Reading an antibody interface on single-stranded DNA-binding protein 2

The surface this antibody covers on single-stranded DNA-binding protein 2 is a set of beta strands and their neighbouring loops, with nonpolar and charged side chains side by side.

Target sequence: MLNRTVLVGRLTKDPELRSTPNGVNVGTFTLAVNRTFTNAQGEREADFINVVVFKKQAENVKNYLSKGSLAGVDGRLQTRNYENKDGQRVFVTEVVADSVQFLEPKNNNQQQNNNYQQQRQTQTGNNPFDNNADSIEDLPF

Starting antibody Fv: VH: QVQLVQSGAEVKKPGSSVKVSCKASGYDKTIFAMSWVRQAPGQGLEWIGGILLFTNRANYNAKFQGRVTITVDKSTTTAYMELSSLRSEDTAVYFCARVFVSDFGSGMDVWGQGTTVTVSS VL: DIQMTQSPSSLSASVGDRVTITCKASQSIGNQVAWYQQKPGKAPKFLIYAASTLGSGVPDRFSGSGSGTDFTLTISSLQPEDFATYFCQQSTLLTQTFGQGTKLEIK

The two are predicted to dock like this:
């Protein structure tokens, strides 16, 4: 029952951040993932993959990524469905991210310098037991 | 300015294990993945496996599955490759390499100096 | 699973020659090929990724081309320092395989 998806691509728009009624942050964005082929016309096509990220990583995505940012995503494919206001069943396929890596060296160098100093001070004690979202500072290392 | 510095040469007996370290030094802290490649005397390059740093998960060449473990210690910026149940054909130079990635593709742009592992009776 | 087959396995050429080394994948890999140069006793040196994109500081006499299964490394005017063994590699992030190498010798 293996389900693992690793993506590298660019955000098509700024990420969206919202909270659930229970106060859990949910970040969403669409990642343009270039295909490894050009088609017969020499055009490089992309796949547009919806990504969902939770909790502290959702805040990090909102704070550090924007339209055009290069990002790495490690997660799993999930499907869900809901009924829209017209009563139609809508099916959605998305990647639920376990971790997101920021891959923009210039911005990461400035943020790495600040994060390097913060990481030396912060060590890790921010996230008690929520889960794998605690590996959140895989960014920008 | 980024360098990968590997541990020193090893001489091992068949059936034992070896653990090679690869320490990243310099100011470049944006390592996407670390890869391990070996080269037997007079032979080509053979990929052993690699680890994505942001997932902390390794993937292995099936030839080595069950005998190799790749790990990273992020606090020391050091990657490790441990190969067990050594045989004489494991005699090789073992390299670590940084994998960079862009939206065009990826490559191994920084290589360690290599670690010679000799397996002999 | 992807086999990378280089040809020729060795090649003799003179300074100033145009040299072509080919690499064939056992199945289509798009443009996901990297090329490396290795001199005796040294670690490999990165040349090209994504079939045709030069690495930083790589002389422009090196070029790469190809897509699908057939890939080419070209040295447009061979220099004495280009005497080395060259490897292609399918460069996916999860699995990687190298060609067997092409030894380039100076006549």
């Amino acid at each position: 029952m293996l389900n693992r998806t690793v993506l590298v691509g660019r955000l098509t728009k700024d990420p969206e951040l919202r909270s659930t009624p229970n106060g859990v942050n949910v970040g969403t964005f669409t990642l343009a993932v270039n295909r490894t082929f050009t088609n017969a016309q020499g055009e490089r096509e992309a796949d547009f993959i919806n990504v969902v990220v939770f909790k502290k990583q959702a805040e990090n995505v909102k704070n550090y990524l924007s339209k055009g940012s290069l990002a790495g995503v490690d997660g799993r494919l999930q499907t869900r469905n809901y009924e829209n206001k017209d009563g139609q069943r809508v099916f959605v396929t998305e990647v639920v991210a376990d971790s997101v890596q920021f891959l923009e060296p210039k911005n990461n160098n400035q943020q790495q310098n600040n994060n390097y100093q913060q990481q030396r001070q912060t060590q890790t004690g921010n996230n008690p037991f929520d889960n794998n979202a605690d590996s959140i500072e895989d960014l920008p290392f | 300015q980024v360098q990968l510095v590997q541990s020193g040469a090893e001489v091992k007996k068949p059936g034992s294990s070896v653990k090679v370290s690869c320490k990243a030094s310099g100011y470049d802290k944006t390592i996407f993945a670390m890869s391990w490649v070996r080269q037997a005397p007079g032979q080509g390059l053979e990929w052993i496996g690699g680890i994505l740093l942001f997932t902390n998960r390794a993937n292995y060449n099936a030839k080595f599955q069950g005998r190799v473990t790749i790990t990273v210690d992020k606090s020391t910026t050091t990657a490790y490759m441990e190969l067990s149940s050594l045989r004489s054909e494991d005699t090789a130079v073992y390299f670590c390499a940084r994998v960079f990635v862009s939206d065009f593709g990826s490559g191994m742009d920084v290589w360690g100096q290599g670690t010679t592992v000799t397996v002999s009776s | 699973d992807i086999q990378m087959t280089q040809s020729p396995s060795s090649l003799s050429a003179s300074v100033g020659d145009r040299v072509t080394i080919t690499c064939k994948a056992s199945q289509s890999i798009g443009n996901q090929v990297a090329w490396y140069q290795q001199k005796p006793g040294k670690a490999p040196k990165f040349l090209i990724y994504a079939a045709s994109t030069l690495g930083s500081g790589v002389p422009d006499r090196f070029s790469g081309s190809g897509s699908g299964t057939d890939f080419t490394l070209t040295i447009s005017s061979l220099q004495p320092e280009d005497f080395a063994t060259y490897f292609c590699q399918q460069s996916t992030l999860l699995t990687q395989t190298f060609g067997q190498g092409t030894k380039l010798e100076i006549k």

Binder residues are marked HC (heavy chain) or LC (light chain), numbered sequentially along each; unmarked residues are the target's. All structures and binding changes are computed, not measured, and reflect how a prediction rates each variant's interface. Each variant is built on and compared with the incumbent, the best design so far.

Problem: What follows from HC phenylalanine 54 to proline, HC aspartate 103 to tyrosine and LC isoleucine 29 to proline?

Solution: Predicted affinity falls sharply, and the variant cannot be placed reliably. In the start, HC Phe54 lies against Gly72, Val73, Asp74 and Gln101, while HC Asp103 forms a salt bridge with Arg10. Losing the ring or the charge could be responsible, as could prolines distorting the loops.

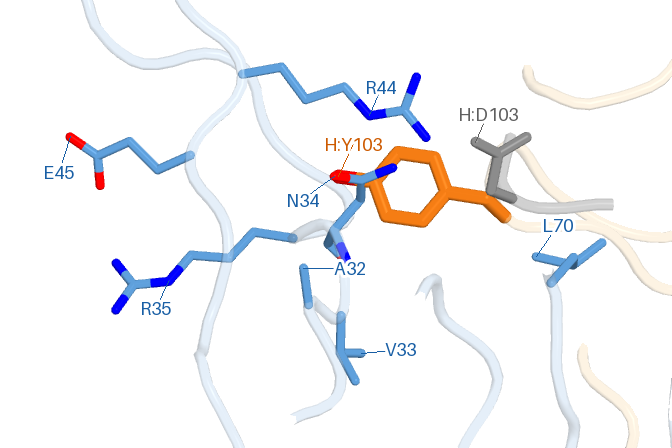
HC aspartate 103 to tyrosine, old side chain gray and new orange, with target residues including Asn34, Arg44 and Leu70 in blue. The close-ups each come from a single predicted structure, whose polar contacts are dashed; the description keeps to bonds found in a majority of the models.

Problem: How about HC threonine 55 to serine, HC serine 102 to threonine and LC glycine 30 to serine?

Solution: Predicted affinity rises, making this the incumbent. In a shifted pose, HC Ser55 gains a hydrogen bond to Asp74 and HC Arg57 a salt bridge to it, plausibly satisfying that carboxylate better. LC Ser30 bonds to the Thr36 backbone as LC Asn31 lets go. HC position 102 remains peripheral.

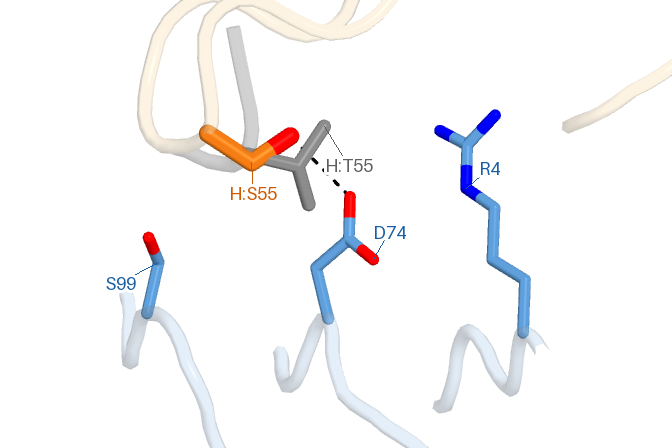
HC threonine 55 to serine beside target Arg4, Asp74 and Ser99.

Problem: What comes of HC aspartate 28 to glycine, HC phenylalanine 54 to arginine and LC serine 30 to isoleucine?

Solution: A large predicted loss, with no dependable pose. Charged, flexible arginine probably replaces the flat ring poorly, and isoleucine lacks the hydroxyl LC Ser30 offers Thr36. HC Asp28 has no stable contact to lose.

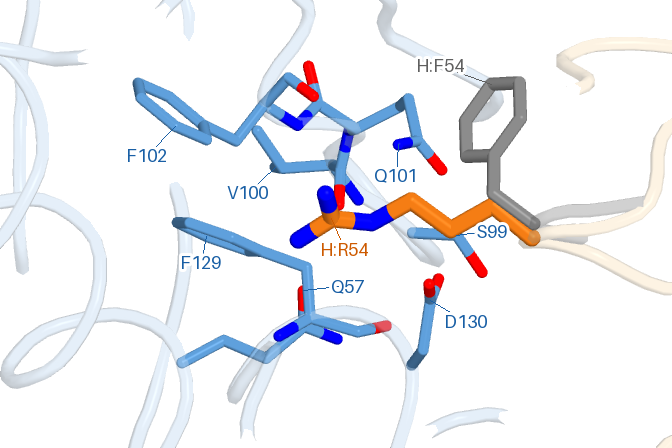
HC phenylalanine 54 to arginine near target Ser99, Val100 and Gln101.

Problem: Where do HC aspartate 28 to serine, HC serine 55 to aspartate and HC aspartate 103 to threonine lead?

Solution: Predicted affinity drops steeply, leaving the placement uncertain. Charge offers an explanation: one substitution puts an acid beside Asp74, and another removes the acid paired with Arg10.

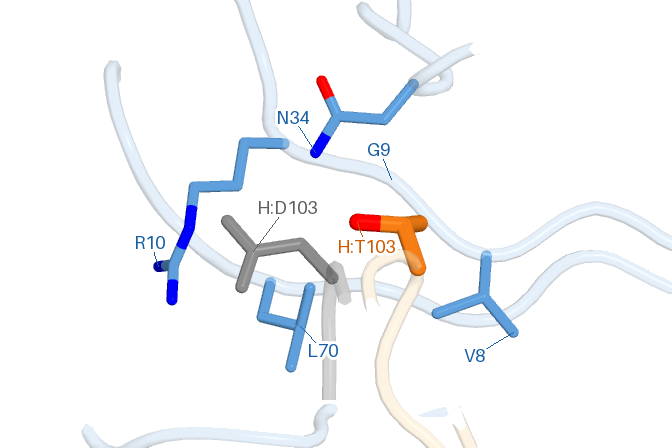
HC aspartate 103 to threonine with target Arg10, Asn34 and Leu70.

Problem: What about HC lysine 29 to asparagine, HC phenylalanine 54 to serine and HC asparagine 59 to glutamine?

Solution: Predicted affinity falls. With no trustworthy pose, only the old contacts offer clues. Serine is probably too small to cover the strands as HC Phe54 does, and the longer glutamine may disturb HC Asn59's hydrogen bond to Arg4.

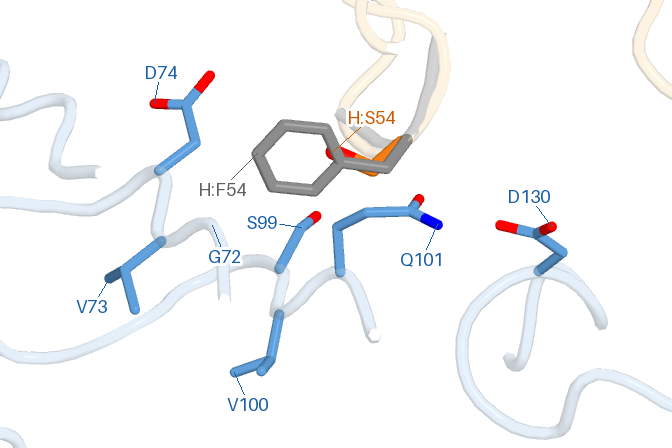
HC phenylalanine 54 to serine by target Gly72, Val73 and Gln101.

Problem: How do HC serine 55 to arginine, HC arginine 57 to phenylalanine and LC asparagine 31 to glutamine fare?

Solution: The predicted loss is large, and no pose is convincing. Phenylalanine cannot reproduce HC Arg57's salt bridges to Asp74 and Asp98. The new arginine might complement Asp74 in charge, but may be too bulky for the serine's place.

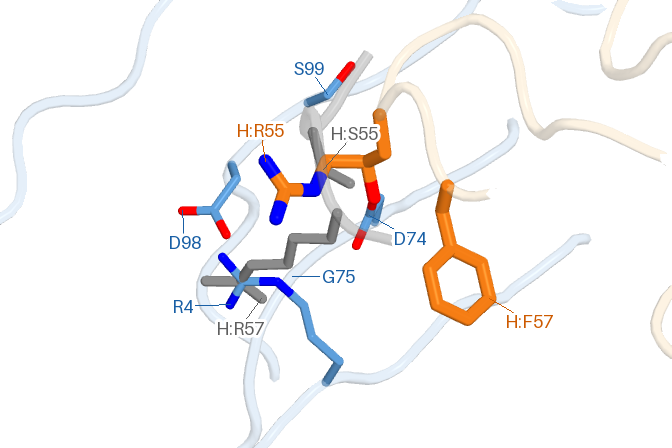
HC serine 55 to arginine and HC arginine 57 to phenylalanine near target Arg4, Asp74 and Asp98.

Problem: What happens with LC serine 30 to glycine and LC leucine 94 to phenylalanine?

Solution: A predicted gain, and both substitutions carry forward. The pose shifts, trading the serine's hydrogen bond to Thr36 for the restored backbone bond from LC Asn31. LC Phe94 rests on Val6 as the leucine did. The reversion suggests that LC Ser30 was not essential to the earlier gain.

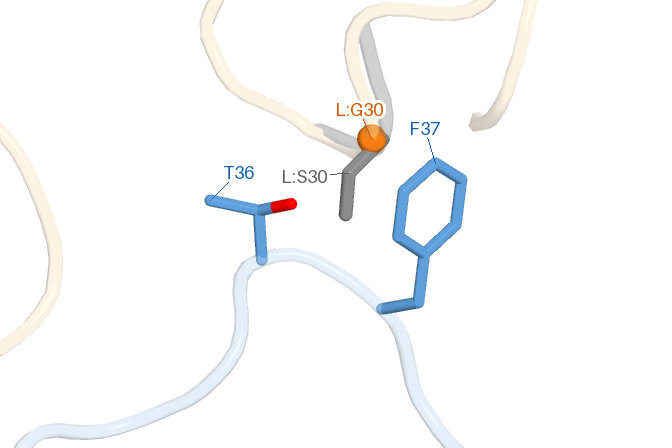
LC serine 30 to glycine beside target Thr36 and Phe37.

Problem: What results from HC arginine 98 to histidine, LC isoleucine 29 to serine and LC phenylalanine 94 to methionine?

Solution: Predicted affinity rises, and this variant becomes the incumbent. LC Ser29 makes a backbone hydrogen bond to Thr36, which isoleucine only grazed, while LC Met94 gives up the Val6 contact. On the target's tail, HC Ala24 meets Phe129, HC Tyr27 meets Pro128, and HC Thr30 bonds to the Asp130 backbone. HC position 98 has no lasting contact before or after, so any effect there is presumably indirect.

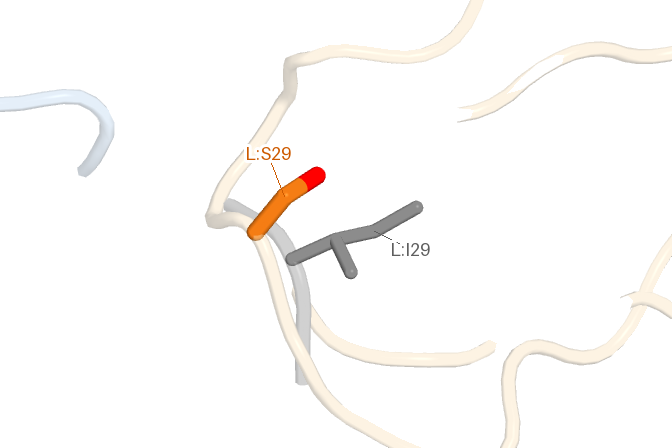
LC isoleucine 29 to serine, with no target residue close enough to draw.

Problem: How about HC threonine 30 to serine, HC valine 101 to phenylalanine and LC glycine 55 to alanine?

Solution: Predicted affinity falls a long way. HC Phe101 keeps Val8 but loses Leu103, perhaps because the ring is too large. The pose moves, HC Ser30 bonds to Gln101 instead of Asp130, and contacts with Pro128 and Phe129 are lost.

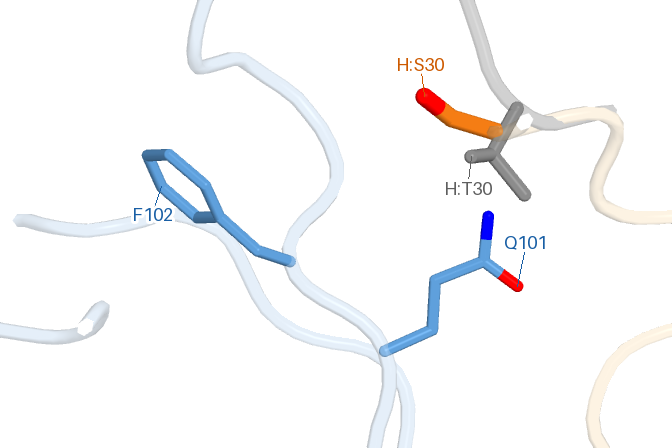
HC threonine 30 to serine near target Gln101 and Phe102.

Problem: What follows from HC threonine 30 to histidine, HC aspartate 103 to glutamine and LC glycine 30 to histidine?

Solution: A large predicted loss. HC Gln103 hydrogen-bonds to Arg10 but, being neutral, forms no salt bridge. HC His30 loses the Asp130 bond, and other tail contacts go as the pose shifts. A backbone bond from LC His30 to Thr36 apparently cannot compensate.

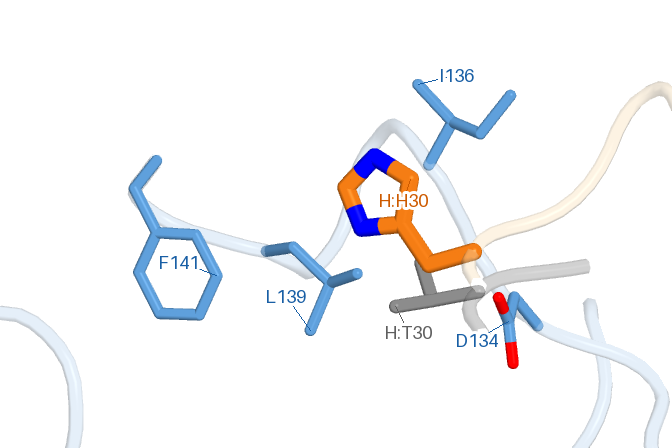
HC threonine 30 to histidine with target Asp134, Leu139 and Phe141.

Problem: Where do LC serine 28 to arginine and LC leucine 93 to proline lead?

Solution: Predicted affinity falls. LC Arg28 settles against Phe37, but LC Pro93 loses a light touch on Val6, and the hydrogen bonds from HC Asn59 to Arg4 and LC Ser29 to Thr36 disappear. Those losses may outweigh the added packing.

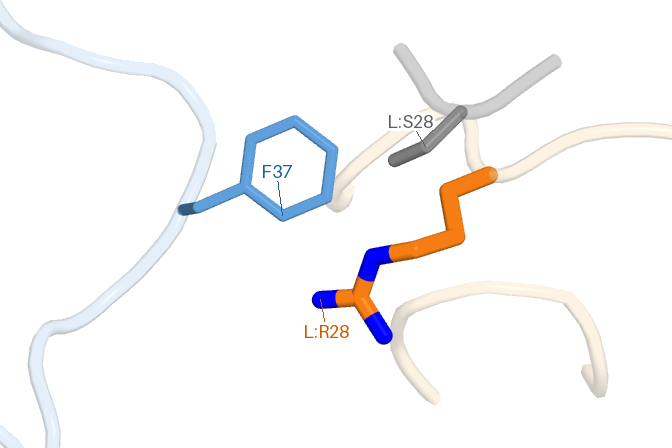
LC serine 28 to arginine beside target Phe37.

Problem: What comes of HC phenylalanine 54 to leucine, HC aspartate 103 to valine and LC asparagine 31 to tyrosine?

Solution: The predicted loss is steep, with no reliable placement. Leucine is nonpolar but lacks the broad face of HC Phe54, which in the incumbent also reaches Asn131. Valine cannot pair with Arg10, and tyrosine might unsettle LC Asn31's backbone bond to Thr36.

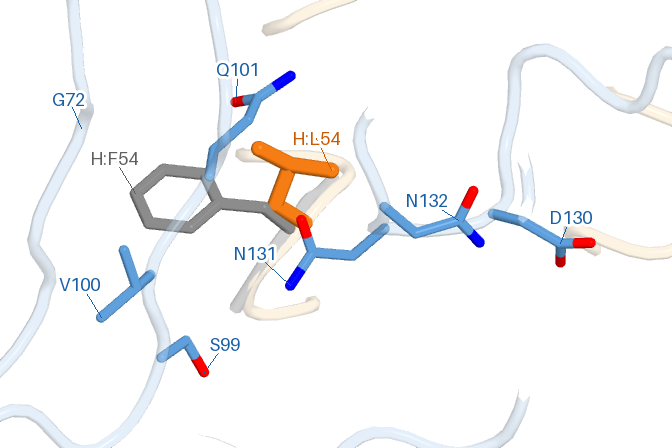
HC phenylalanine 54 to leucine near target Gly72, Gln101 and Asn131.

Problem: How do HC threonine 30 to serine, HC phenylalanine 54 to asparagine and HC phenylalanine 104 to histidine fare?

Solution: Predicted affinity falls sharply. In a shifted pose, the small, polar HC Asn54 only skims Ser99, Val100, Gln101 and Asn131, a likely cost. HC Ser30 swaps Asp130 for Gln101, and HC His104 loses faint contacts with Asn34 and Arg44.

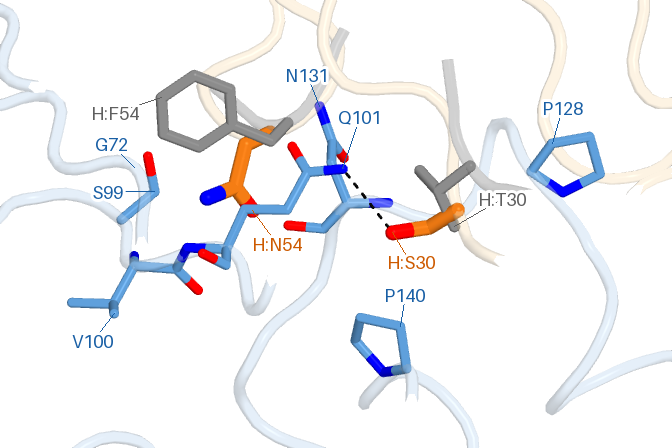
HC phenylalanine 54 to asparagine and HC threonine 30 to serine with target Ser99, Gln101 and Asn131.

Problem: What happens with HC leucine 53 to valine, HC serine 55 to threonine and HC asparagine 59 to tryptophan?

Solution: A large predicted loss. The shorter HC Val53 misses Phe129, HC Thr55 touches Asp74 without hydrogen bonding, and HC Trp59 loses Arg4. The pose shifts and HC Arg57's salt bridge to Asp98 breaks, suggesting that the whole loop fits less well.

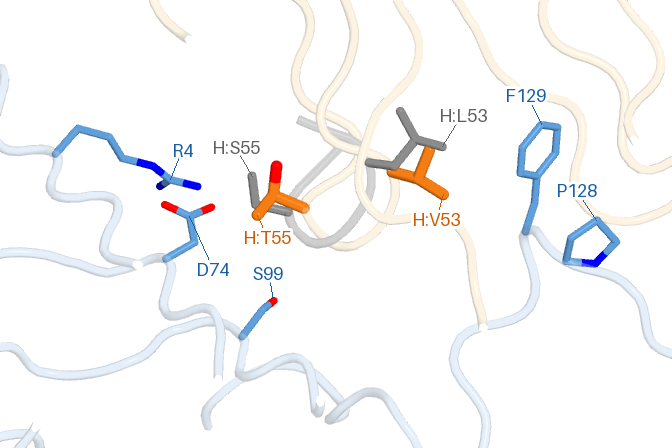
HC serine 55 to threonine and HC leucine 53 to valine near target Asp74 and Phe129.

The best design overall carries HC threonine 55 to serine, HC arginine 98 to histidine, HC serine 102 to threonine, LC isoleucine 29 to serine and LC leucine 94 to methionine. Its predicted gain over the start is large, and its interface is modelled with moderate confidence.

Final sequence: VH: QVQLVQSGAEVKKPGSSVKVSCKASGYDKTIFAMSWVRQAPGQGLEWIGGILLFSNRANYNAKFQGRVTITVDKSTTTAYMELSSLRSEDTAVYFCAHVFVTDFGSGMDVWGQGTTVTVSS VL: DIQMTQSPSSLSASVGDRVTITCKASQSSGNQVAWYQQKPGKAPKFLIYAASTLGSGVPDRFSGSGSGTDFTLTISSLQPEDFATYFCQQSTLMTQTFGQGTKLEIK

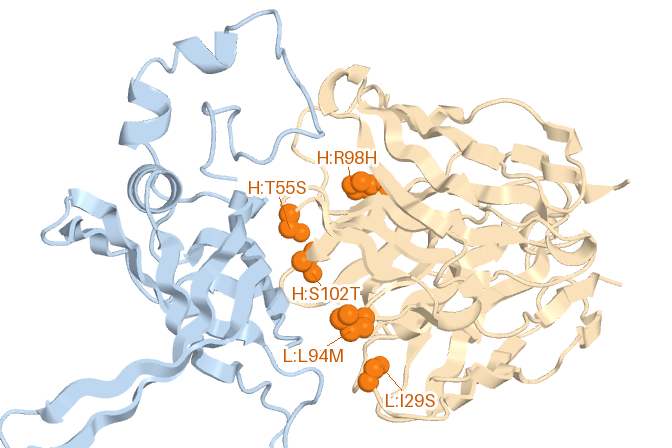
The final complex, target pale blue and binder pale orange, with side chains that differ from the start as orange spheres.

Because substitutions always come in groups, preferences at single positions are inferences. On the strands, the predictions favor an aromatic ring at HC 54 over Gly72 to Asp74 and Ser99 to Gln101, with compact HC Val101 joining HC Phe32 on Val8 and Leu103. Around these they favor matched polar partners: an acid at HC 103 for Arg10, a small hydroxyl at HC 55 for Asp74, arginine at HC 57 for Asp74 and Asp98, and asparagine at HC 59 for Arg4.

In the target's loops, they favor backbone bonds to Thr36 from LC Ser29 and LC Asn31, threonine at HC 30 for Asp130, and nonpolar HC Ile31 and HC Leu53 against Phe129. They disfavor variants that remove the HC 54 ring, neutralize HC 103, put charge at HC 55, enlarge HC 59 or HC 101, or introduce proline into the binding loops.